# Tuning a nanobody against a Sulfurifustis variabilis membrane protein

The surface this nanobody covers is a patch of β-strands and neighbouring loops, with a mix of charged and hydrophobic side chains, on a membrane protein from Sulfurifustis variabilis.

Target sequence: MRAAFLAVLAALAAGGCAHTTTPDASALPETERRLAAAREEAAAREARELLALERELTPLERAWGIKLLGIRLTAGGYALDFRYKVLDPRKAAPLVQRRFSPVPYVIVERTGAKLGVPFTEKAGSLRSSVTTAEQIRRGRNYTALFANPGKHARAGDRVTVAFGGFRAERLIVQ

Starting nanobody: DVQLQESGGGLVQAGGSLRLSCAASGSTLSDYMVGWWRQAPGKEREFVARIVDGRLTDLADSVKGRFTISIDSAENTLALQMNRLKPEDTAVYYCFAFRDDEYWGQGTQVTVSS

Predicted structure:
Amino acid sequence: MRAAFLAVLAALAAGGCAHTTTPDASALPETERRLAAAREEAAAREARELLALERELTPLERAWGIKLLGIRLTAGGYALDFRYKVLDPRKAAPLVQRRFSPVPYVIVERTGAKLGVPFTEKAGSLRSSVTTAEQIRRGRNYTALFANPGKHARAGDRVTVAFGGFRAERLIVQ
Amino acid sequence: DVQLQESGGGLVQAGGSLRLSCAASGSTLSDYMVGWWRQAPGKEREFVARIVDGRLTDLADSVKGRFTISIDSAENTLALQMNRLKPEDTAVYYCFAFRDDEYWGQGTQVTVSS
């Protein structure tokens, strides 16, 4: 008899279930599979986006394995925040790694002023803490901070950002 | 000028969580680059986390995935949520703000026991 499923009987209810009830346990594999699938879909989408960016790079961006995201005022106008997305960690390493990157600077074209990395007495230079190329991640955004004492550089100013051989000219401060 | 006061430090077992808070007065935190540094006994002060332009967060590799930094603009506070704490996270944690000068809090002790 079908109802004798009452077999269920317990067994059922019990179900070996018994503690087992493992409603939690029986749910976990499904939940984990859904999370894994979501991660794979997100990774695939990111990969397609990065490939699309790579097709649209300028010669400078391609040579250094980055996408420029611009330079903007921050810290109430007392700092400049230069941002870029890394597309090729090996090419980008000189910009990101503290050990391999020359001391970077910004030239304000209006005045010729040279703006350096902020320095603090207790924490030292506010440069990147990245010391190895293995720490650099494709698709991640990175920032380099420059001091702007006296709010010398202003929105709309044209600047050059330099990291040794890397030279991004004619950037407009946002 | 801004004055910074940390709170929320304490003793916690490994694997536990703590939330540090930094109350700012005298100025609005959104006008600063803000963050957290820490110093263990016998070591130099080291970077933990910062917020640039109010939104871009940067975390040390040793704390990525475990720590989260945030600003509450309404309360003018900077927070550090620390999860899955390890004995290696034991240090004095300092709130930091930078604009025309550097500003530091007095520090709050975090101790993570085995």
């Amino acid at each position: 008899m079908r109802a004798a499923f009452l077999a269920v009987l317990a067994a059922l209810a019990a179900g070996g279930c018994a503690h087992t009830t493992t409603p939690d346990a029986s749910a976990l594999p499904e939940t984990e599979r859904r999370l894994a699938a979501a991660r794979e879909e997100a990774a695939a989408r990111e990969a397609r986006e990065l490939l699309a960016l790579e097709r649209e790079l300028t010669p400078l961006e391609r040579a250094w394995g980055i996408k420029l995201l611009g330079i903007r005022l921050t810290a109430g106008g007392y700092a400049l925040d230069f941002r870029y997305k890394v597309l090729d960690p090996r090419k980008a390493a000189p910009l990101v790694q503290r050990r391999f990157s020359p001391v970077p600077y910004v030239i304000v074209e209006r005045t010729g002023a040279k703006l350096g990395v902020p320095f603090t007495e207790k924490a030292g230079s506010l440069r990147s803490s990245v010391t190895t190329a293995e720490q650099i991640r494709r698709g991640r955004n990175y920032t380099a901070l420059f001091a702007n004492p006296g709010k010398h550089a202003r929105a709309g100013d044209r600047v050059t950002v330099a990291f040794g051989g890397f030279r991004a000219e004619r950037l407009i401060v946002q | 000028d801004v004055q910074l006061q940390e709170s929320g430090g304490g003793l916690v077992q490994a694997g536990g969580s703590l939330r540090l808070s930094c109350a700012a007065s005298g100025s609005t935190l959104s006008d600063y680059m803000v963050g957290w540094w820490r110093q263990a006994p016998g070591k130099e002060r080291e970077f933990v986390a910062r917020i640039v332009d109010g939104r871009l967060t940067d975390l040390a590799d040793s704390v990525k995935g475990r720590f989260t930094i945030s600003i509450d603009s309404a309360e003018n506070t900077l927070a550090l949520q620390m999860n899955r704490l390890k004995p290696e996270d034991t240090a004095v944690y300092y709130c930091f703000a930078f604009r025309d000068d550097e500003y530091w809090g007095q520090g709050t002790q975090v101790t993570v026991s085995s």

Nothing here was measured in a lab: structures and outcomes alike are computed predictions. Numbering is sequential along each chain, with no antibody scheme, and residues belong to the binder unless marked as the target's. Each variant is compared with its parent, the best design up to that point.

## 1. D31G+E102H

D31 in CDR1 makes a backbone hydrogen bond with target G76. E102 in CDR3 lies against target T120 and E121 and hydrogen-bonds to the backbone of target E121 and K122. Next to the parent, this variant is predicted to bind far worse. No reliable complex emerges, so extra CDR1 flexibility and lost glutamate bonds are both only suspects.

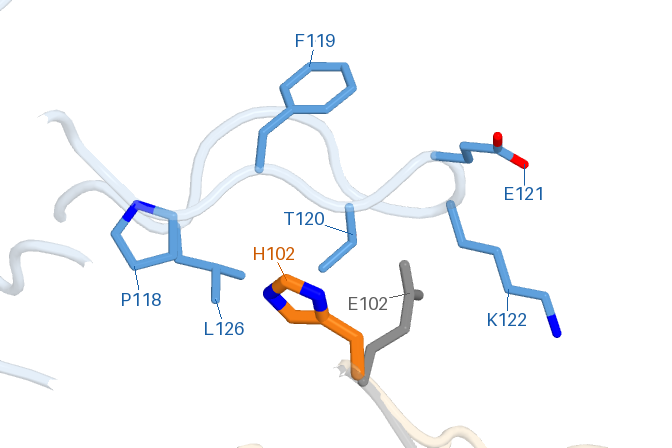
E102H near target T120, E121 and K122, with the old side chain gray, the new one orange and target residues blue. Throughout, dashed lines are the polar contacts of just the one model drawn; the discussion ignores those that don't recur across predictions.

## 2. D31L+R50M

D31 has its backbone bond to target G76, while R50 in CDR2 only grazes target L126. The variant is expected to bind much more weakly. Its placement is uncertain, and the parent's contacts do not explain so large a drop.

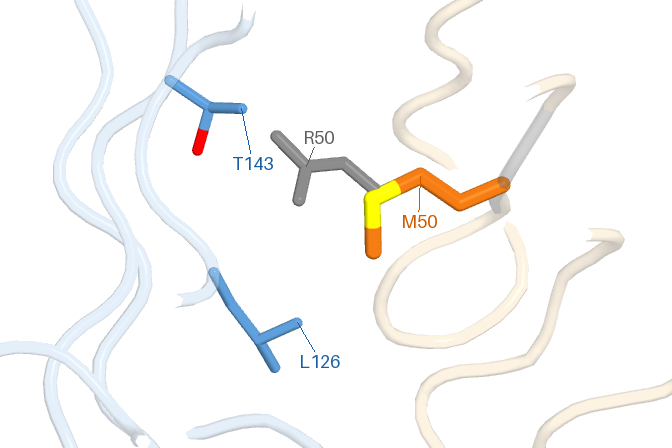
R50M laid onto the parent's pose, near target L126 and T143.

## 3. V52D+D100S

V52 in CDR2 rests against target D81 and L145, and D100 in CDR3 against target Y78. With these changes, the binder is predicted to outbind the parent, and both carry forward.

D52 hydrogen-bonds to target T74, although it sits near the like charge of target D81, and S100 keeps the contact with target Y78. R50 gains a salt bridge to target D81, and M33 reaches target A75. A better polar network around CDR2 may be the reason, but neither change is isolated.

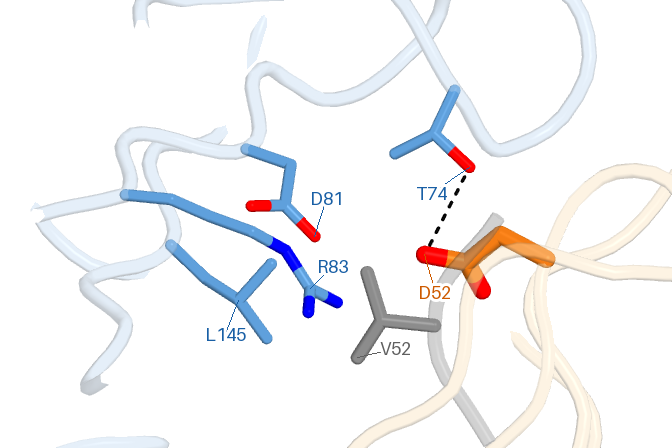
V52D among target T74, D81, R83 and L145.

## 4. D53G+F98L

D53 in CDR2 now only brushes target T74, and F98 in CDR3 leans on target P118. Should the binder carry this pair, its predicted affinity rises, making this the new parent.

G53 has no steady contact, L98 just skims target A75 and L126, and framework K64 gains a hydrogen bond to the backbone of target N141. Smaller residues may let the binder settle more comfortably.

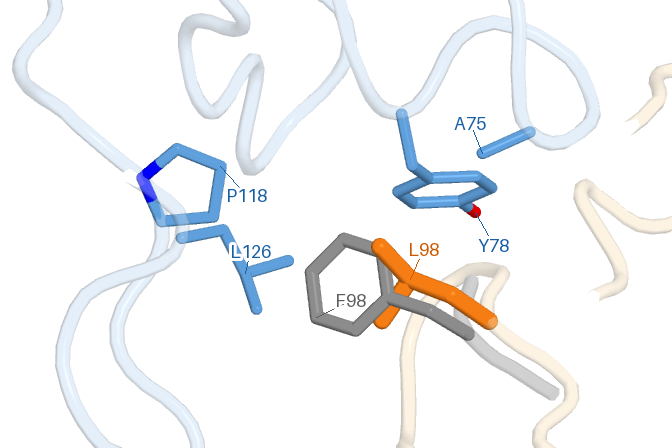
F98L near target A75, Y78, P118 and L126.

## 5. D52V+L98F

D52 hydrogen-bonds to target T74 and the backbone of target A75, while L98 has only glancing contacts. The predicted result of restoring both starting residues is a setback.

V52 meets target D81 and F98 returns to target P118, but R50 loses its salt bridge. Valine cannot make aspartate's side-chain hydrogen bonds, which may unsettle the neighbouring arginine.

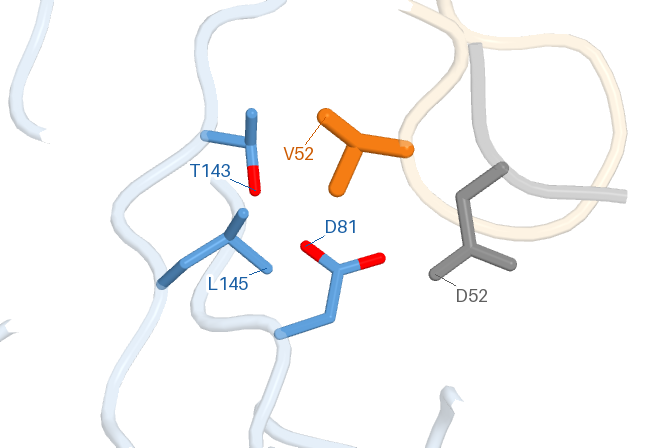
D52V near target D81, T143 and L145, with the parent laid onto the new pose.

## 6. R50S+L98M

R50 bridges to target D81, hydrogen-bonds to target T143 and lies against target L145. L98 skims target A75 and L126. Compared with the parent, predicted binding is far worse, and no dependable pose is found. Serine has neither arginine's reach nor its charge, making it the likelier cause.

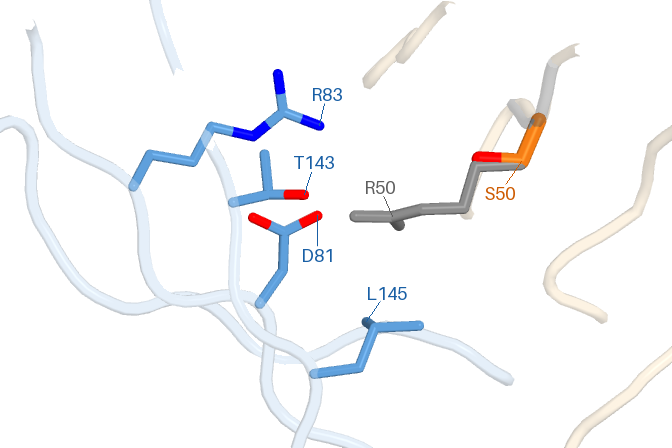
R50S laid onto the parent's pose, near target D81, R83, T143 and L145.

## 7. D52G+S100G

D52 bonds to target T74 and A75, and S100 sits against target Y78. This variant is expected to bind much less well.

Both glycines make only faint contact, and the R50 salt bridge and K64 hydrogen bond disappear. Loosening two loops at once may be too costly.

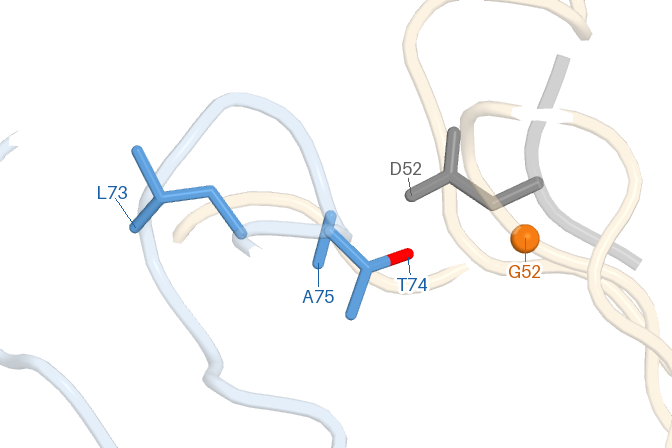
D52G beside target L73, T74 and A75.

## 8. D31A+Y32W

These CDR1 residues sit at the rim, with D31 grazing target A75 and G76 and Y32 grazing target A75. With both changed, the binder is predicted to track the parent closely, and the parent stays. The new residues make the same slight contacts, so this edge seems to have room for different side chains.

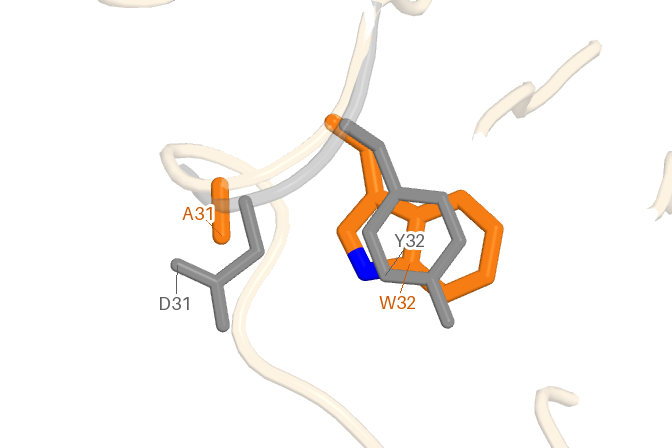
D31A+Y32W, with no target residue close enough to be drawn.

## 9. R50Q+F96L

R50 contacts target D81, T143 and L145, and F96 at the base of CDR3 rests on target T120. If the binder carries these changes, its predicted affinity falls steeply, and no trustworthy complex forms. Glutamine can hydrogen-bond but cannot make a salt bridge, which may be the problem.

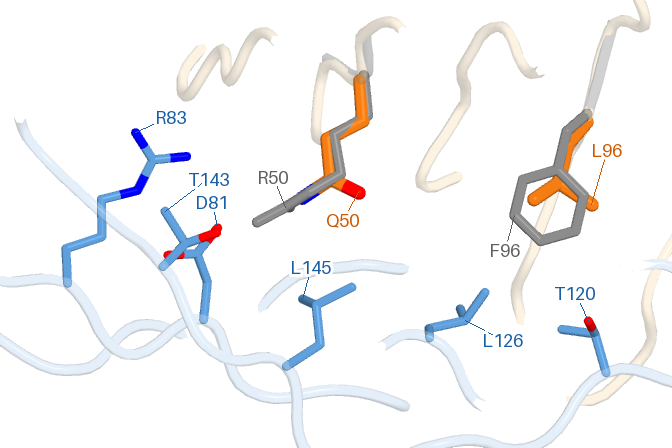
R50Q+F96L laid onto the parent's pose, near target D81, T120, T143 and L145.

## 10. Y32Q+R99S

Y32 brushes target A75. R99 in CDR3 lies against target Y78, near the like charge of target K151. In sum, the prediction is a setback.

Q32 still brushes target A75, while S99 only skims target A75 and Y78. Losing a long side chain against the tyrosine ring may outweigh any relief from repulsion.

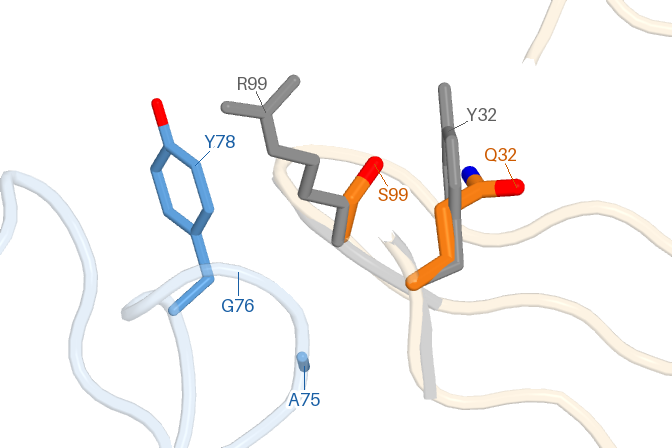
Y32Q+R99S near target A75, G76 and Y78.

## 11. T57W+F96L

T57 in CDR2 hydrogen-bonds through its backbone to target R83, and F96 rests on target T120. Next to the parent, this variant is predicted to bind better, and both changes are kept.

W57 retains the backbone bond and L96 has no steady contact, so the contacts do not explain the gain. Since F96L is tolerated here, R50Q looks more responsible for the drop in variant 9.

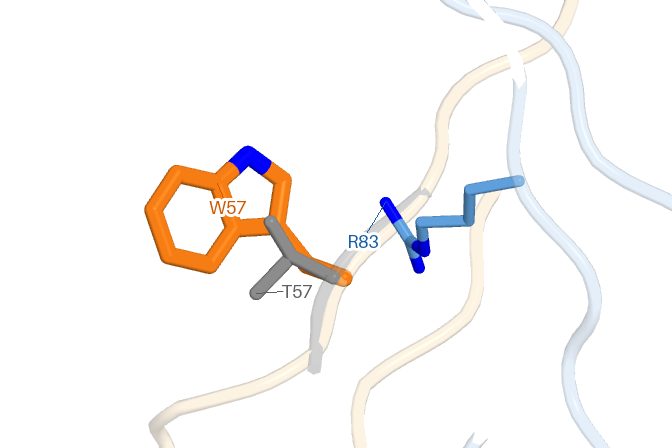
T57W beside target R83.

## 12. D52V+W57T

D52 bonds to target T74 and A75, and the W57 backbone to target R83. The variant is expected to bind far worse.

The pose shifts: V52 lies against target T74 and L145, and T57 has no steady contact. Salt bridges from R50 to target D81 and from framework E44 to target R98 are lost. As in variant 5, valine at 52 accompanies a broken R50 bridge, though W57T may contribute.

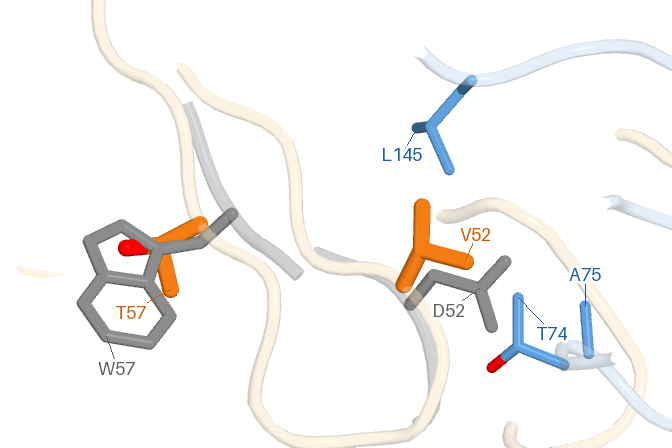
D52V+W57T near target T74, A75 and L145, with the parent laid onto the new pose.

## 13. R50F+D58R

R50 pairs with target D81, and both it and D58 in CDR2 contact target T143. With these changes, the binder is predicted to fall well short of the parent, and its pose is unresolved. Phenylalanine cannot pair with an acid, and R58 may be unwelcome on a face already carrying target R83 and R140.

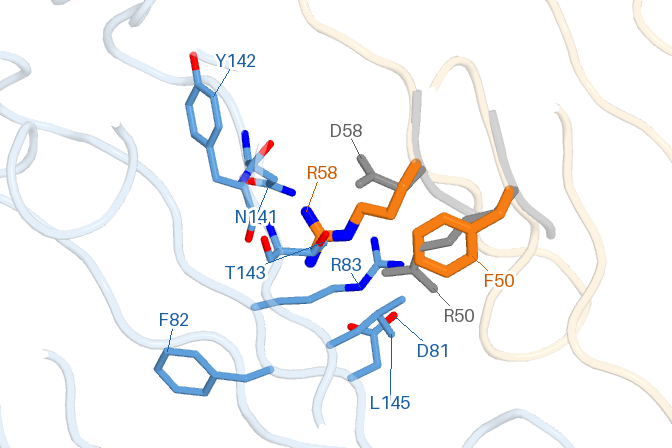
R50F+D58R laid onto the parent's pose, near target D81, R83, T143 and L145.

## 14. R50Y+L56Y

R50 contacts target D81, T143 and L145, while L56 in CDR2 nestles against target R72, D81 and R83. Should both become tyrosine, predicted affinity drops sharply. No credible pose remains to inspect, but lost charge and crowding by the rings are plausible causes.

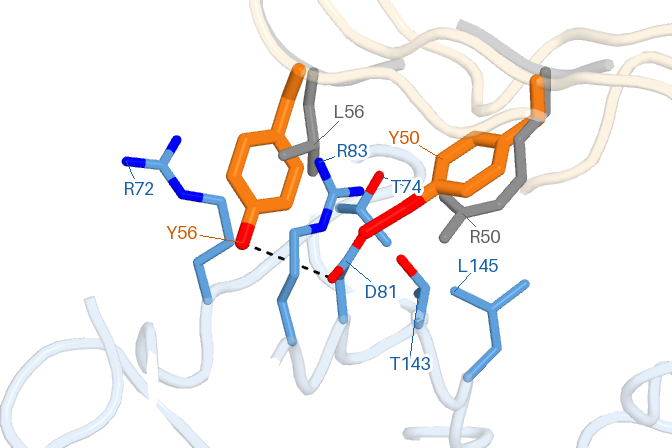
R50Y+L56Y among target R72, D81, R83, T143 and L145.

## 15. Y32H+R99F

Y32 grazes target A75, and R99 lies against target Y78. The computed verdict on this pair is a setback.

H32 stays peripheral and F99 contacts target A75, G76 and Y78, while M33 loses target L145. Together with variant 10, this hints that 99 suits a long, flexible residue, though Y32 changes both times.

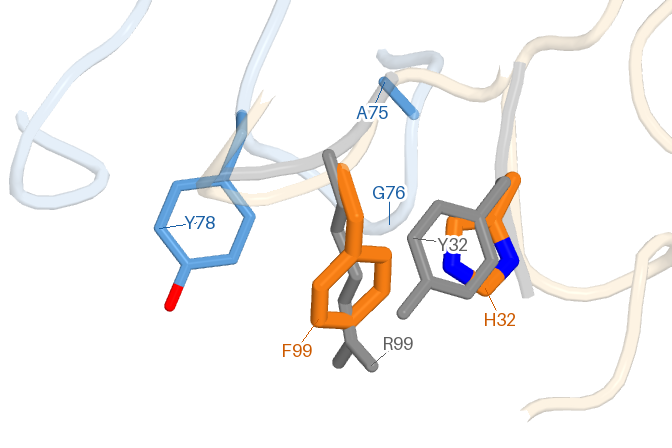
Y32H+R99F near target A75, G76 and Y78.

## 16. R50Y+L56I

R50 makes its salt bridge to target D81, and L56 spans target R72, D81 and R83. Against the parent, this variant is predicted to bind far worse.

Y50 hydrogen-bonds to target D81 and touches target L145, but I56 keeps only target R72. A neutral hydrogen bond may be a poor substitute for the salt bridge, and the reduced packing at 56 may add to the loss.

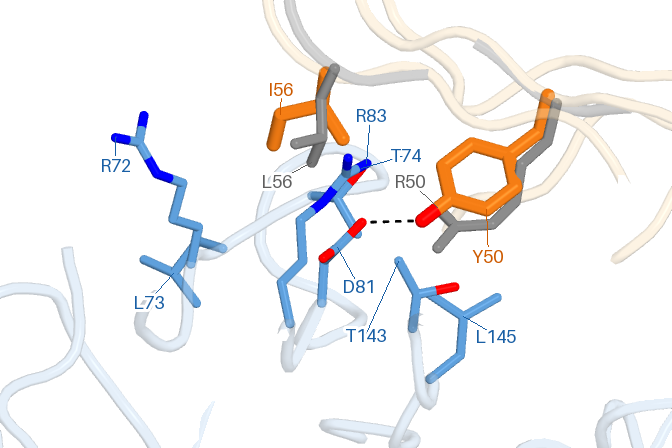
R50Y+L56I among target R72, D81, R83, T143 and L145.

## 17. L98K+E102Y

L98 skims target A75 and L126, while E102 rests on target T120 and bonds to the backbone of target E121. The variant is expected to bind much more weakly, with no reliable placement. It puts a charge beside hydrophobic residues and, like variant 1, removes E102, and either could be responsible.

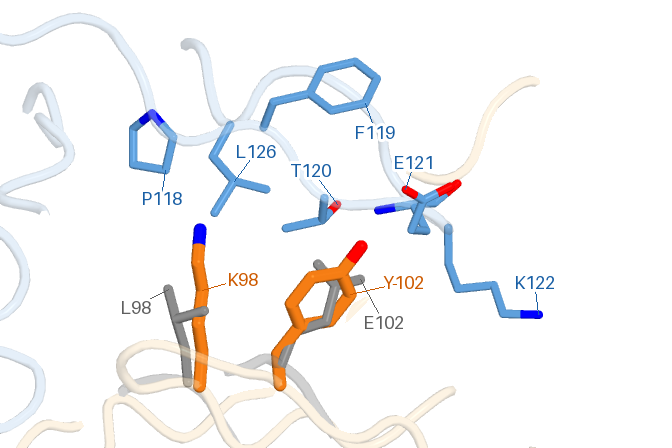
L98K+E102Y laid onto the parent's pose, near target T120, E121 and L126.

## 18. Y32F+D52G

Y32 brushes target A75, and D52 bonds to target T74 and A75. With this pair, the binder is predicted to match the parent roughly, and the parent stays.

F32 remains peripheral, and G52 hydrogen-bonds to target T74 through its backbone. D31 regains its bond to target G76, while D61 and K64 lose theirs to target Y142 and N141. Aspartate at 52 thus seems replaceable if a bond to target T74 survives. That casts suspicion on S100G in variant 7, although the parent there differs.

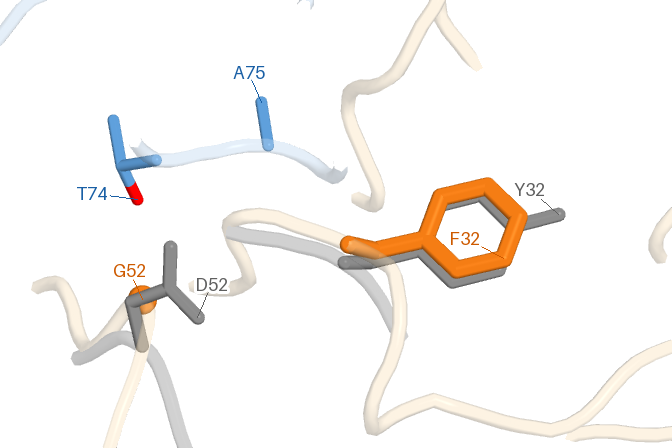
Y32F+D52G near target T74 and A75.

## The best design

Variant 11 is the overall best and is predicted to bind far better than the start. It carries V52D+D53G+T57W+F96L+F98L+D100S.

Final sequence: DVQLQESGGGLVQAGGSLRLSCAASGSTLSDYMVGWWRQAPGKEREFVARIDGGRLWDLADSVKGRFTISIDSAENTLALQMNRLKPEDTAVYYCLALRSDEYWGQGTQVTVSS

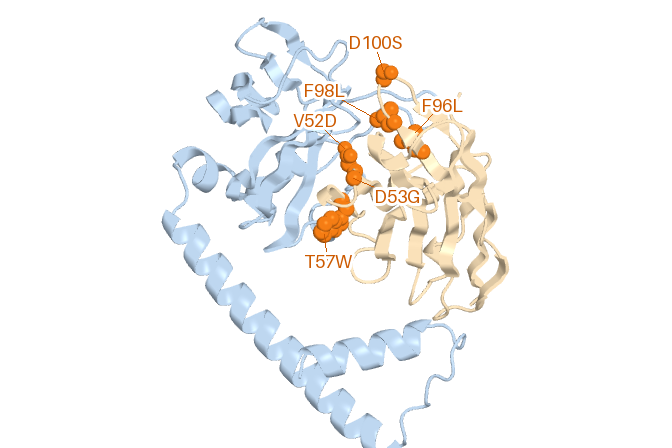
The final complex, with the target pale blue, the binder pale orange and side chains that differ from the start as orange spheres.

## What this target wants

Changes always come in pairs here, so single-position preferences are inferences. The predictions most strongly favor arginine at 50, whose charge and length suit target D81, T143 and L145. Around it, they favor a hydrogen bond from 52 to target T74, supplied by aspartate or a glycine backbone, and leucine at 56 against target R72, D81 and R83. G53, W57, L96 and L98 belong to improved variants without clear individual credit.

In CDR3, the predictions favor R99 and S100 against target Y78, and E102 against the backbone of target E121. The modelled interface also relies on positions never varied: M33, W37, R45 and W104 provide packing, while E44 and D61 pair with target R98 and R140.

Positions 31 and 32 appear to have some freedom, with A31 and aromatic W32 or F32 tolerated. The predictions argue against replacing R50 or E102, returning to valine at 52, or putting glycine at 52 and 100 together.